# A nanobody against a DUF952 domain-containing protein, step by step

The target, a DUF952 domain-containing protein from Bacteroidota: MDKNIIFHITTAKDWQNALKKGRYSAASLDSEGFIHSSTAEQVTDTANRFFSGQKDLVLLCIDASAIRAPLKYEAPLNHHHANPKETGLYPHIYGVIHLDEVVEVLNFPHDEDELFRLDNIKGITKHL

The starting nanobody, numbered sequentially along its chain: QVQLQESGGGLVQAGGSLRLSCAVSGITASTYNNYWYRQAPGKQRELVAIIFTNGLTAYADSAKGRFTISRDNTKNTVYLQMDNLKPEDTAVYYCNAGRLGTRYWGQGTQVTVSS

The two are predicted to dock like this:
């Protein structure tokens, strides 16, 4: 019942580059100081708000208990202005993600109407 | 009872090759990510290679181009092929099977690379 999985949305291309480099980093680590991630309850809203229309997305399923970088649950940044009811705290990863902290990588497609849904992610159930 | 048993270690001259095996029992190896780690004397244990449940692989910088992780599902066994070995590769090598909330470790096998 305890869920220690957090999720990071990225492109298949960026994940392939991380495999070649031996670690994963995102542009936000340089620009904001941390890598954005989501809980299971947050991930589809995040995908639909910020990744709409993007193809070839993957979901990195990360063991939060195993992350070496500092992990902080913080309020969303002000760039979320269009959602005033947003009150949850989001996991922010203050450093690179090491490959052995990623427990699975799942394709994250959207529907014909460009919505992302958990039901469309093969293999997600064991992480919820 | 889950058991991971490494074998295939030993003494080899620099430039040589070894193939490590990790025989897995009590679980189906392919339903876990499978890892090879190593630990040299006086150093921290470090990741060498991963094979994920979907078959993708990843390698530490020190292993790329020389080491290959693979899995034989019919034998429930994970392998590490090590080519062009260097004295710096001398370490105890451990296999590991892991997924959320669960990790199993082997006992380790010694690899010694002489110059």
């Amino acid at each position: 019942m305890d869920k220690n999985i957090i999720f990071h949305i990225t492109t298949a291309k960026d994940w392939q580059n991380a495999l070649k480099k031996g670690r994963y980093s995102a542009a936000s680590l340089d620009s904001e100081g941390f890598i954005h991630s989501s809980t299971a309850e947050q991930v589809t809203d995040t995908a639909n708000r910020f990744f709409s229309g993007q193809k070839d997305l993957v979901l990195l399923c990360i063991d939060a208990s195993a992350i070496r970088a500092p992990l902080k649950y913080e309020a969303p940044l002000n760039h979320h202005h269009a959602n005033p009811k947003e009150t949850g705290l989001y996991p922010h990863i203050y450093g690179v993600i090491h490959l052995d902290e990623v427990v699975e990588v799942l394709n994250f497609p959207h529907d014909e109407d460009e919505l992302f849904r958990l039901d469309n992610i093969k293999g997600i159930t064991k992480h919820l | 009872q889950v058991q991971l048993q490494e074998s295939g270690g030993g003494l080899v001259q620099a430039g040589g090759s070894l193939r490590l095996s990790c025989a897995v029992s009590g679980i189906t190896a392919s339903t876990y990510n499978n890892y090879w780690y190593r630990q040299a004397p006086g150093k921290q244990r470090e990741l060498v290679a991963i094979i994920f449940t979907n078959g993708l692989t990843a390698y530490a910088d020190s292993a790329k181009g020389r080491f290959t992780i693979s899995r034989d599902n019919t034998k429930n066994t994970v392998y590490l092929q090590m080519d062009n070995l260097k004295p710096e590769d001398t370490a105890v090598y451990y296999c590991n099977a892991g997924r959320l909330g669960t990790r199993y470790w082997g006992q380790g096998t010694q690899v010694t690379v002489s110059s």

All structures here were computer models, and the effects on binding were predicted from them, not measured.

## Step 1: I50Y

I50Y put an aromatic ring into CDR2, where the isoleucine rested against target L99 and D100. Predicted affinity decreased, and the starting design remained the parent sequence. The variant could not be placed reliably on the target, perhaps because tyrosine needed more room than the site offered.

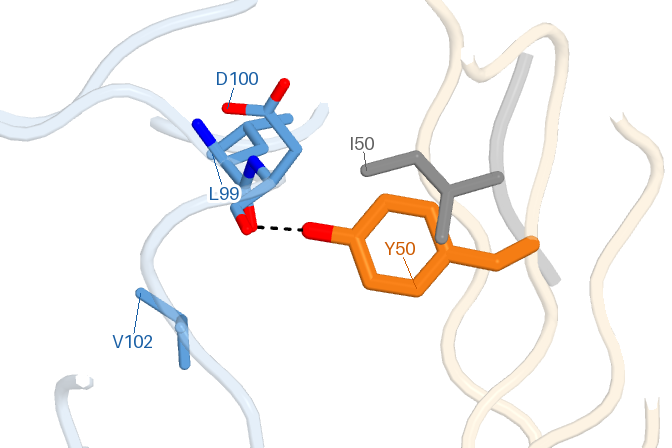
I50Y near target L99, D100 and V102, with the old side chain gray, the new one orange and target residues blue. Dashes in these pictures mark polar contacts in a single prediction; only those that persist from model to model count as bonds in the text.

## Step 2: A58G

A58G removed a CDR2 methyl group that lay against target L99. The change was predicted to boost binding greatly and was carried forward. The glycine only grazed target L19 and L99, while binder F52 gained contact with target V102 and binder I50 lost its contact with D100. Removing the methyl may have let CDR2 settle more comfortably against the surface.

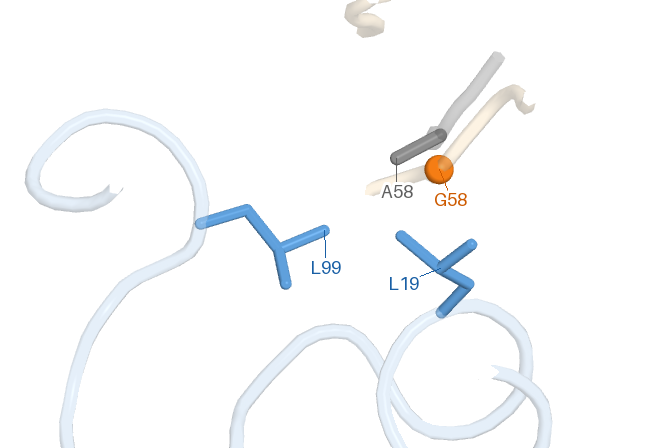
A58G beside target L19 and L99.

## Step 3: L56E

In CDR2, L56E exchanged a leucine that leaned on target L19 for glutamate. Predicted affinity increased, making this the new parent sequence. E56 kept the L19 contact and hydrogen-bonded to W15 and Q16 on the same target helix. Binder F52 also reached target V105, although binder K64 lost a hydrogen bond to the target's K21 backbone. Glutamate probably suited the spot because its methylenes could cover the leucine while its carboxylate engaged the polar neighbours.

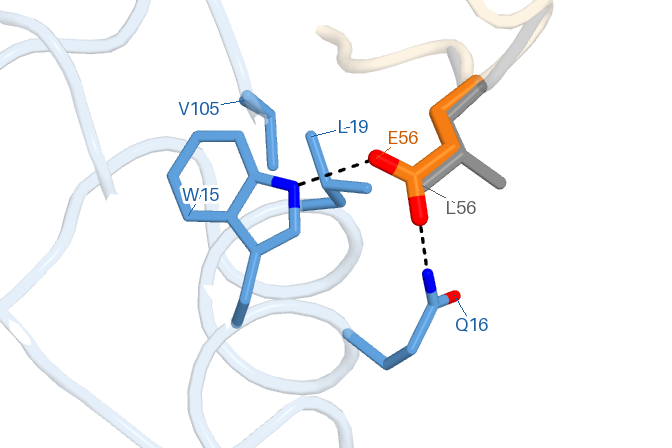
L56E with target W15, Q16, L19 and V105.

## Step 4: I50L+L100W

I50L+L100W altered the CDR2 isoleucine touching target L99 and the CDR3 leucine touching target I5 and D63. Predicted affinity was essentially unchanged, and neither change was kept. L50 still met L99, and W100 lay against target K3 and I5. Binder K64 gained contacts with target K21, while binder Y37 and F52 lost packing against D100 and V105, respectively. The gains and losses may have cancelled.

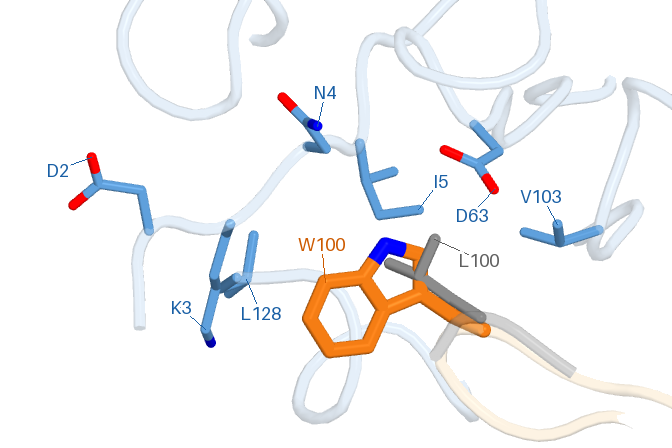
L100W among target residues including K3, I5 and D63.

## Step 5: F52Y+T57K

Both changes in F52Y+T57K fell in CDR2, where F52 nestled among target W15, L19, V102 and V105, and T57 brushed L19. Together they were predicted to boost binding, and both entered the parent sequence.

Y52 kept the first three contacts, gave up V105 and added a hydrogen bond to the backbone of target L99. K57 still only brushed L19, and binder T53 lost its hydrogen bond to target E104. The tyrosine hydroxyl seemed the likelier source of the gain, anchoring an already well-seated ring, but neither change was tested alone.

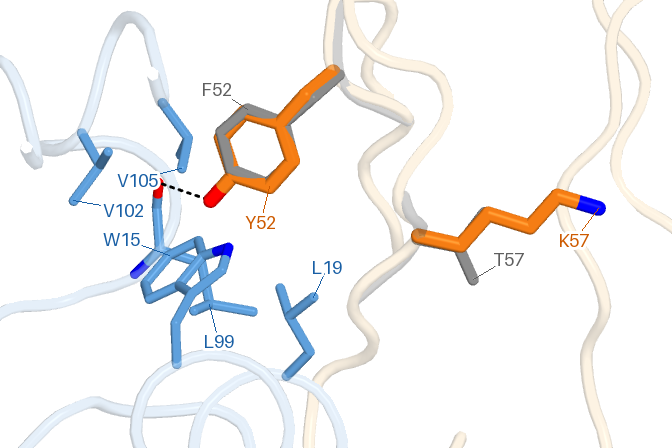
F52Y+T57K with target W15, L19, L99, V102 and V105.

## Step 6: L100H+R103K

L100H+R103K acted on CDR3, where L100 contacted target I5 and D63 and R103 hydrogen-bonded to the backbone of target D100. The pair made little difference to predicted binding and was set aside. H100 retained only I5, and K103 found no consistent partner, suggesting that the lost contacts contributed little.

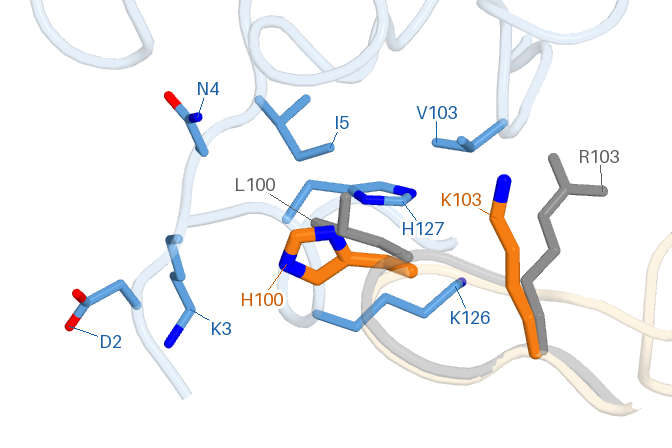
L100H+R103K with nearby target residues, including I5 and V103.

## Step 7: N54L+L100H

N54L+L100H replaced a CDR2 asparagine that skimmed target V105, along with the CDR3 leucine on target I5 and D63. Predicted affinity decreased sharply, so the parent sequence stood. L54 made only glancing contact with target V105 and N107, while H100 touched target I5 and D2 and hydrogen-bonded to the latter. Since histidine had been tolerated in step 6, suspicion fell on N54L, which may have left a hydrophobic group exposed or disturbed the loop's turn.

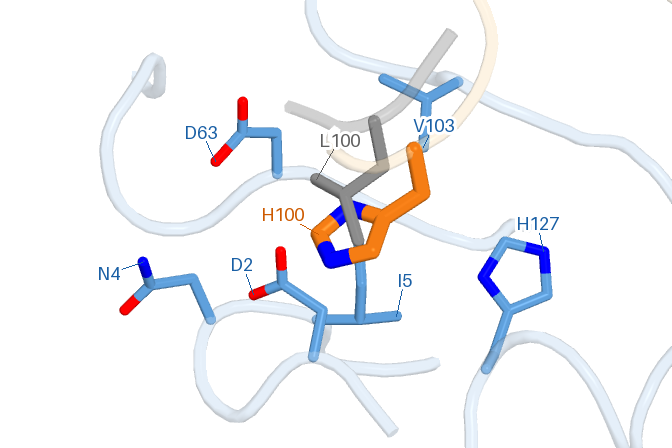
L100H in the neighbourhood of target D2, I5 and D63.

## Step 8: Y35K+Y59F

Y35K+Y59F changed a CDR1 tyrosine resting on target D100 and a CDR2 tyrosine lightly touching target L19, G22 and L99. Predicted affinity held roughly steady, and the pair was not adopted. K35 still contacted D100, and F59 formed a main-chain hydrogen bond with the L19 backbone. Binder L100 picked up target L128, while binder K64 lost its bond to the target's K20 backbone. Neither tyrosine appeared essential, and a positive charge beside the aspartate brought no evident benefit in this pairing.

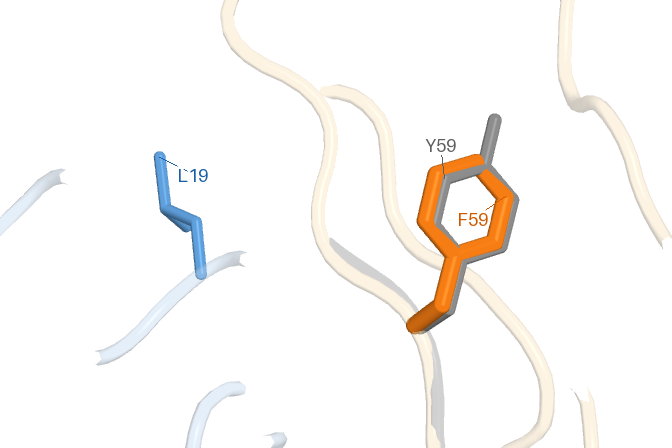
Y59F next to target L19.

## Step 9: Y52R

Y52R substituted arginine for the CDR2 ring that sat against target W15, L19 and V102 and bonded to the L99 backbone. This was predicted to diminish binding severely and was discarded. R52 hydrogen-bonded to the backbones of target V102 and V103 and lay along E104. Those polar contacts apparently could not replace an aromatic ring covering a hydrophobic patch.

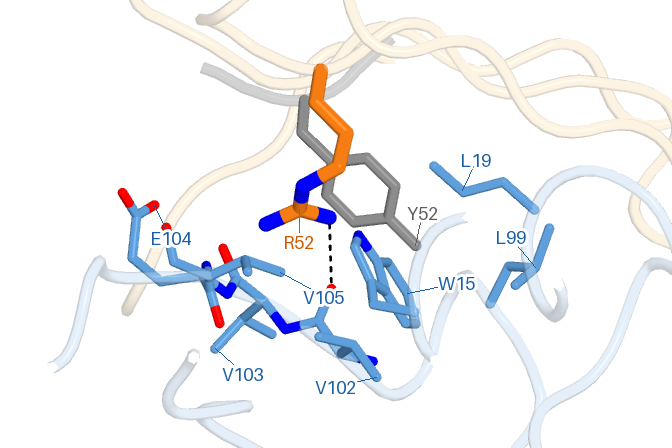
Y52R with target W15, L19, L99 and V102 through V105.

## Step 10: I50V+G58P

Within CDR2, I50V+G58P shortened the isoleucine on target L99 and put proline in place of the glycine grazing L19 and L99. A large decrease in predicted affinity followed, and the parent sequence was retained. No dependable binding orientation emerged. Proline's bulk and restricted backbone were plausible causes, given the earlier preference for glycine over alanine, though this step could not separate the two changes.

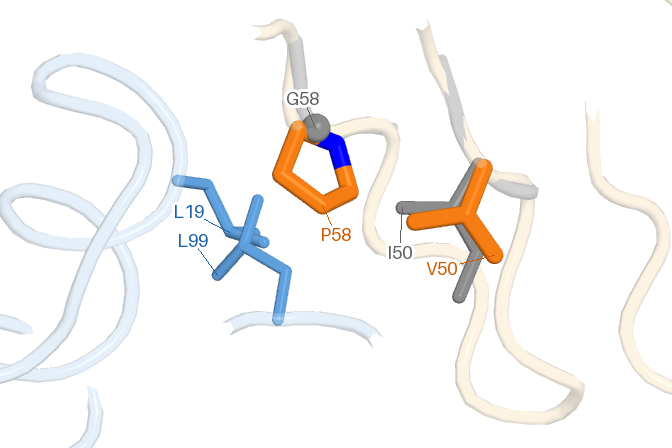
I50V+G58P laid onto the parent sequence's pose, beside target L19 and L99.

## Step 11: N54W

N54W introduced an indole at the CDR2 position that just reached target V105. It was predicted to diminish binding and was dropped. W54 spread over target V103, E104 and V105, but binder Y52 lost target V102 and binder K64 lost its bond to the K20 backbone. Accommodating the large ring may have shifted the nanobody away from more useful contacts.

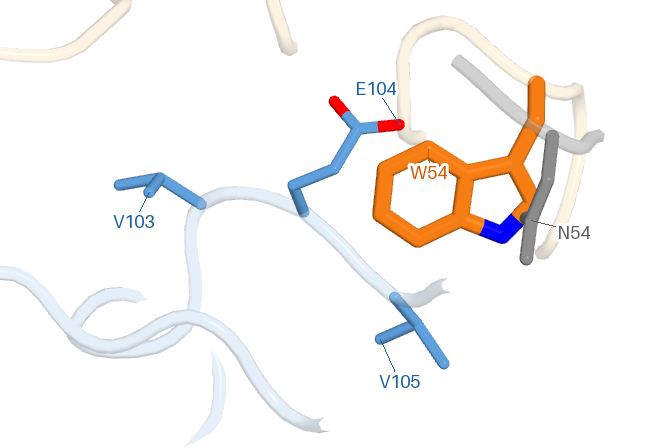
N54W alongside target V103, E104 and V105.

## Step 12: G58Y+L100Y

G58Y+L100Y placed tyrosines at the CDR2 glycine close to target L19 and L99 and at the CDR3 leucine on target I5 and D63. Predicted affinity decreased steeply, and neither was kept. The modelled complex was too uncertain for contacts to be assigned. Crowding at position 58 seemed the likelier explanation, since binder position 100 had accepted tryptophan in step 4.

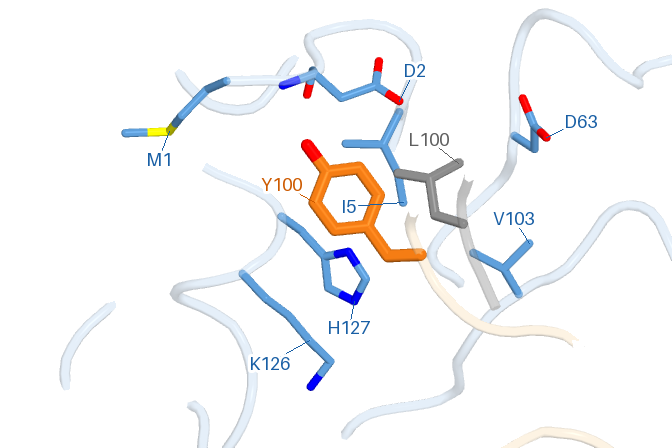
L100Y overlaid on the parent sequence's pose, near target I5, D63 and H127.

## Step 13: N54M+L100F

N54M+L100F revisited the CDR2 asparagine at the edge of target V105 and the CDR3 leucine against target I5 and D63. The combination was predicted to diminish binding greatly, leaving the parent sequence in place. M54 had no stable target contact, while F100 touched target I5, K126 and H127. These contacts did not explain so large a loss, although all three variants with a hydrophobic residue at 54 had now fared poorly, perhaps because asparagine supported the loop's shape.

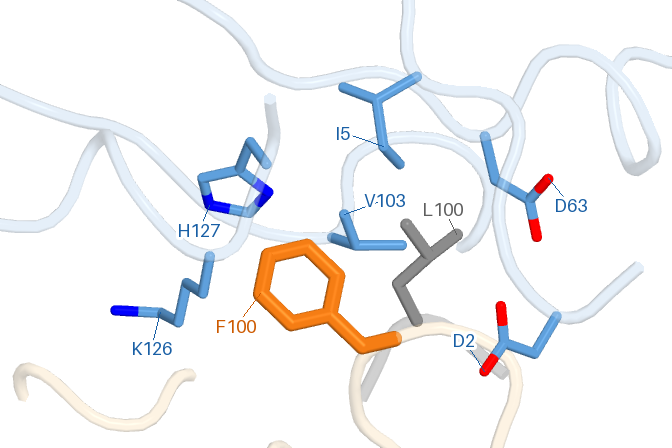
L100F with surrounding target residues, including I5, K126 and H127.

## Step 14: I50V

On its own, I50V trimmed one carbon from the CDR2 side chain against target L99. Predicted affinity scarcely moved, and isoleucine stayed. Valine preserved the L99 contact, while binder Y59 gained a backbone hydrogen bond with target L19 and binder K64 lost its bond to K20. This tolerance pointed to proline as the main problem in step 10.

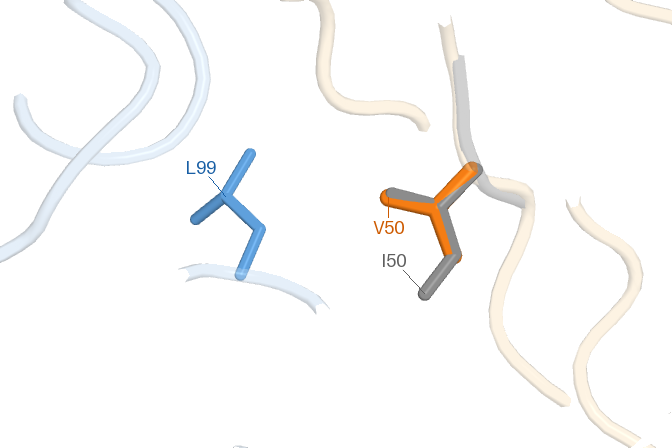
I50V beside target L99.

## Step 15: G58L+Y59G

G58L+Y59G changed adjacent CDR2 residues that both lightly touched target L19 and L99, with Y59 also brushing G22. There was a large decrease in predicted affinity, and the pair was rejected. The models gave no trustworthy placement. Once again a side chain at 58 may have obstructed close approach, though losing the neighbouring ring could also have mattered.

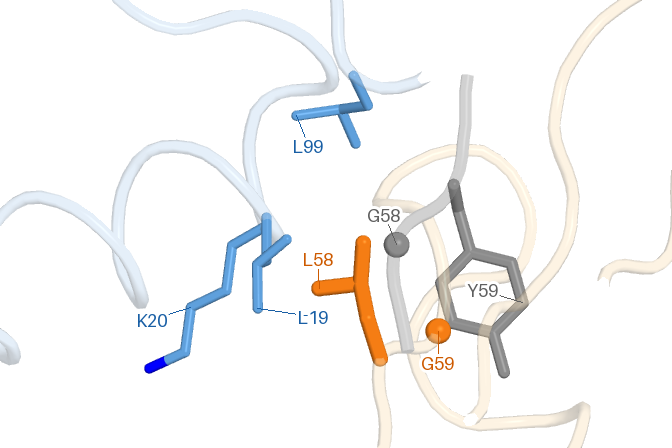
G58L+Y59G superimposed on the parent sequence's pose, with target L19, K20 and L99.

## Step 16: Y59D

Y59D put a short acidic side chain in place of the CDR2 ring skirting target L19, G22 and L99. Predicted binding stayed about level, and the change was not retained. D59 made a backbone-to-backbone hydrogen bond with L19, while binder K64 lost its bond to target K20. The ring thus appeared dispensable, which made G58L the stronger suspect in step 15.

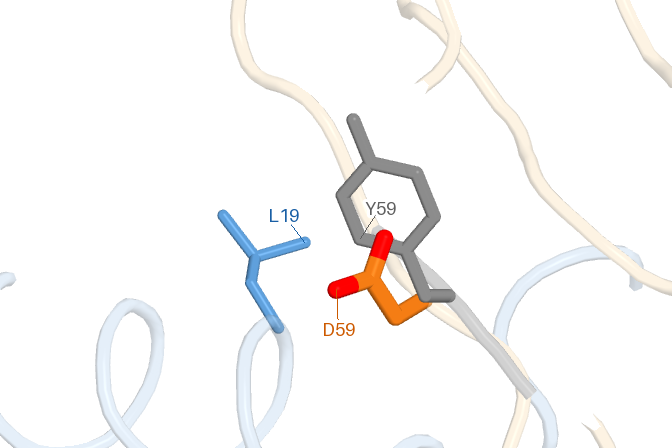
Y59D next to target L19.

## The final design and what the target wants

The best design carried F52Y+L56E+T57K+A58G, with a confidently modelled interface and a large increase in predicted affinity over the start.

Its sequence: QVQLQESGGGLVQAGGSLRLSCAVSGITASTYNNYWYRQAPGKQRELVAIIYTNGEKGYADSAKGRFTISRDNTKNTVYLQMDNLKPEDTAVYYCNAGRLGTRYWGQGTQVTVSS

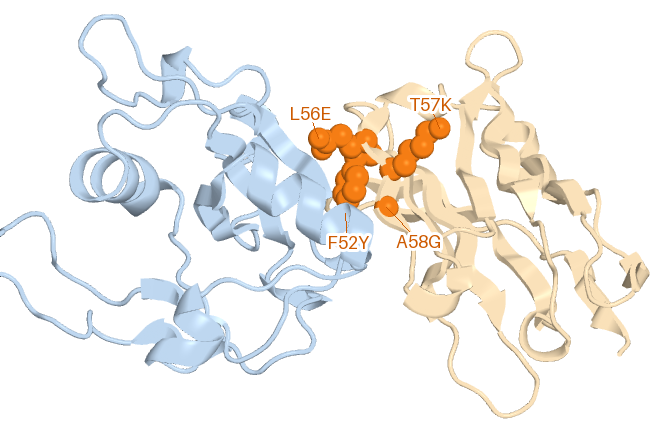
The final complex, with the target pale blue, the binder pale orange and side chains that differ from the start as orange spheres.

The predictions favored a binder whose CDR2 fitted closely against target W15, L19, L99 and V102. That meant glycine at binder position 58 and an aromatic ring at 52, where tyrosine could also bond to the target backbone. Glutamate was preferred to leucine at 56, where it reached target W15 and Q16, and a modest aliphatic residue at 50 covered L99. Around this core, binder Y35, Y37, L47 and R103 gathered about target D100, and binder N33 bonded to the target's V103 backbone, though N33, Y37 and L47 were never varied.

Binder positions 35, 59, 100 and 103 accepted some substitutions without a predicted gain. The predictions disfavored tyrosine at 50, arginine at 52, and every variant with a side chain at 58 or a hydrophobic replacement for N54, although much of the evidence at those last two sites came from paired changes. Overall, they favored preserving the close fit of CDR2 and adding well-placed hydrogen bonds over adding bulk.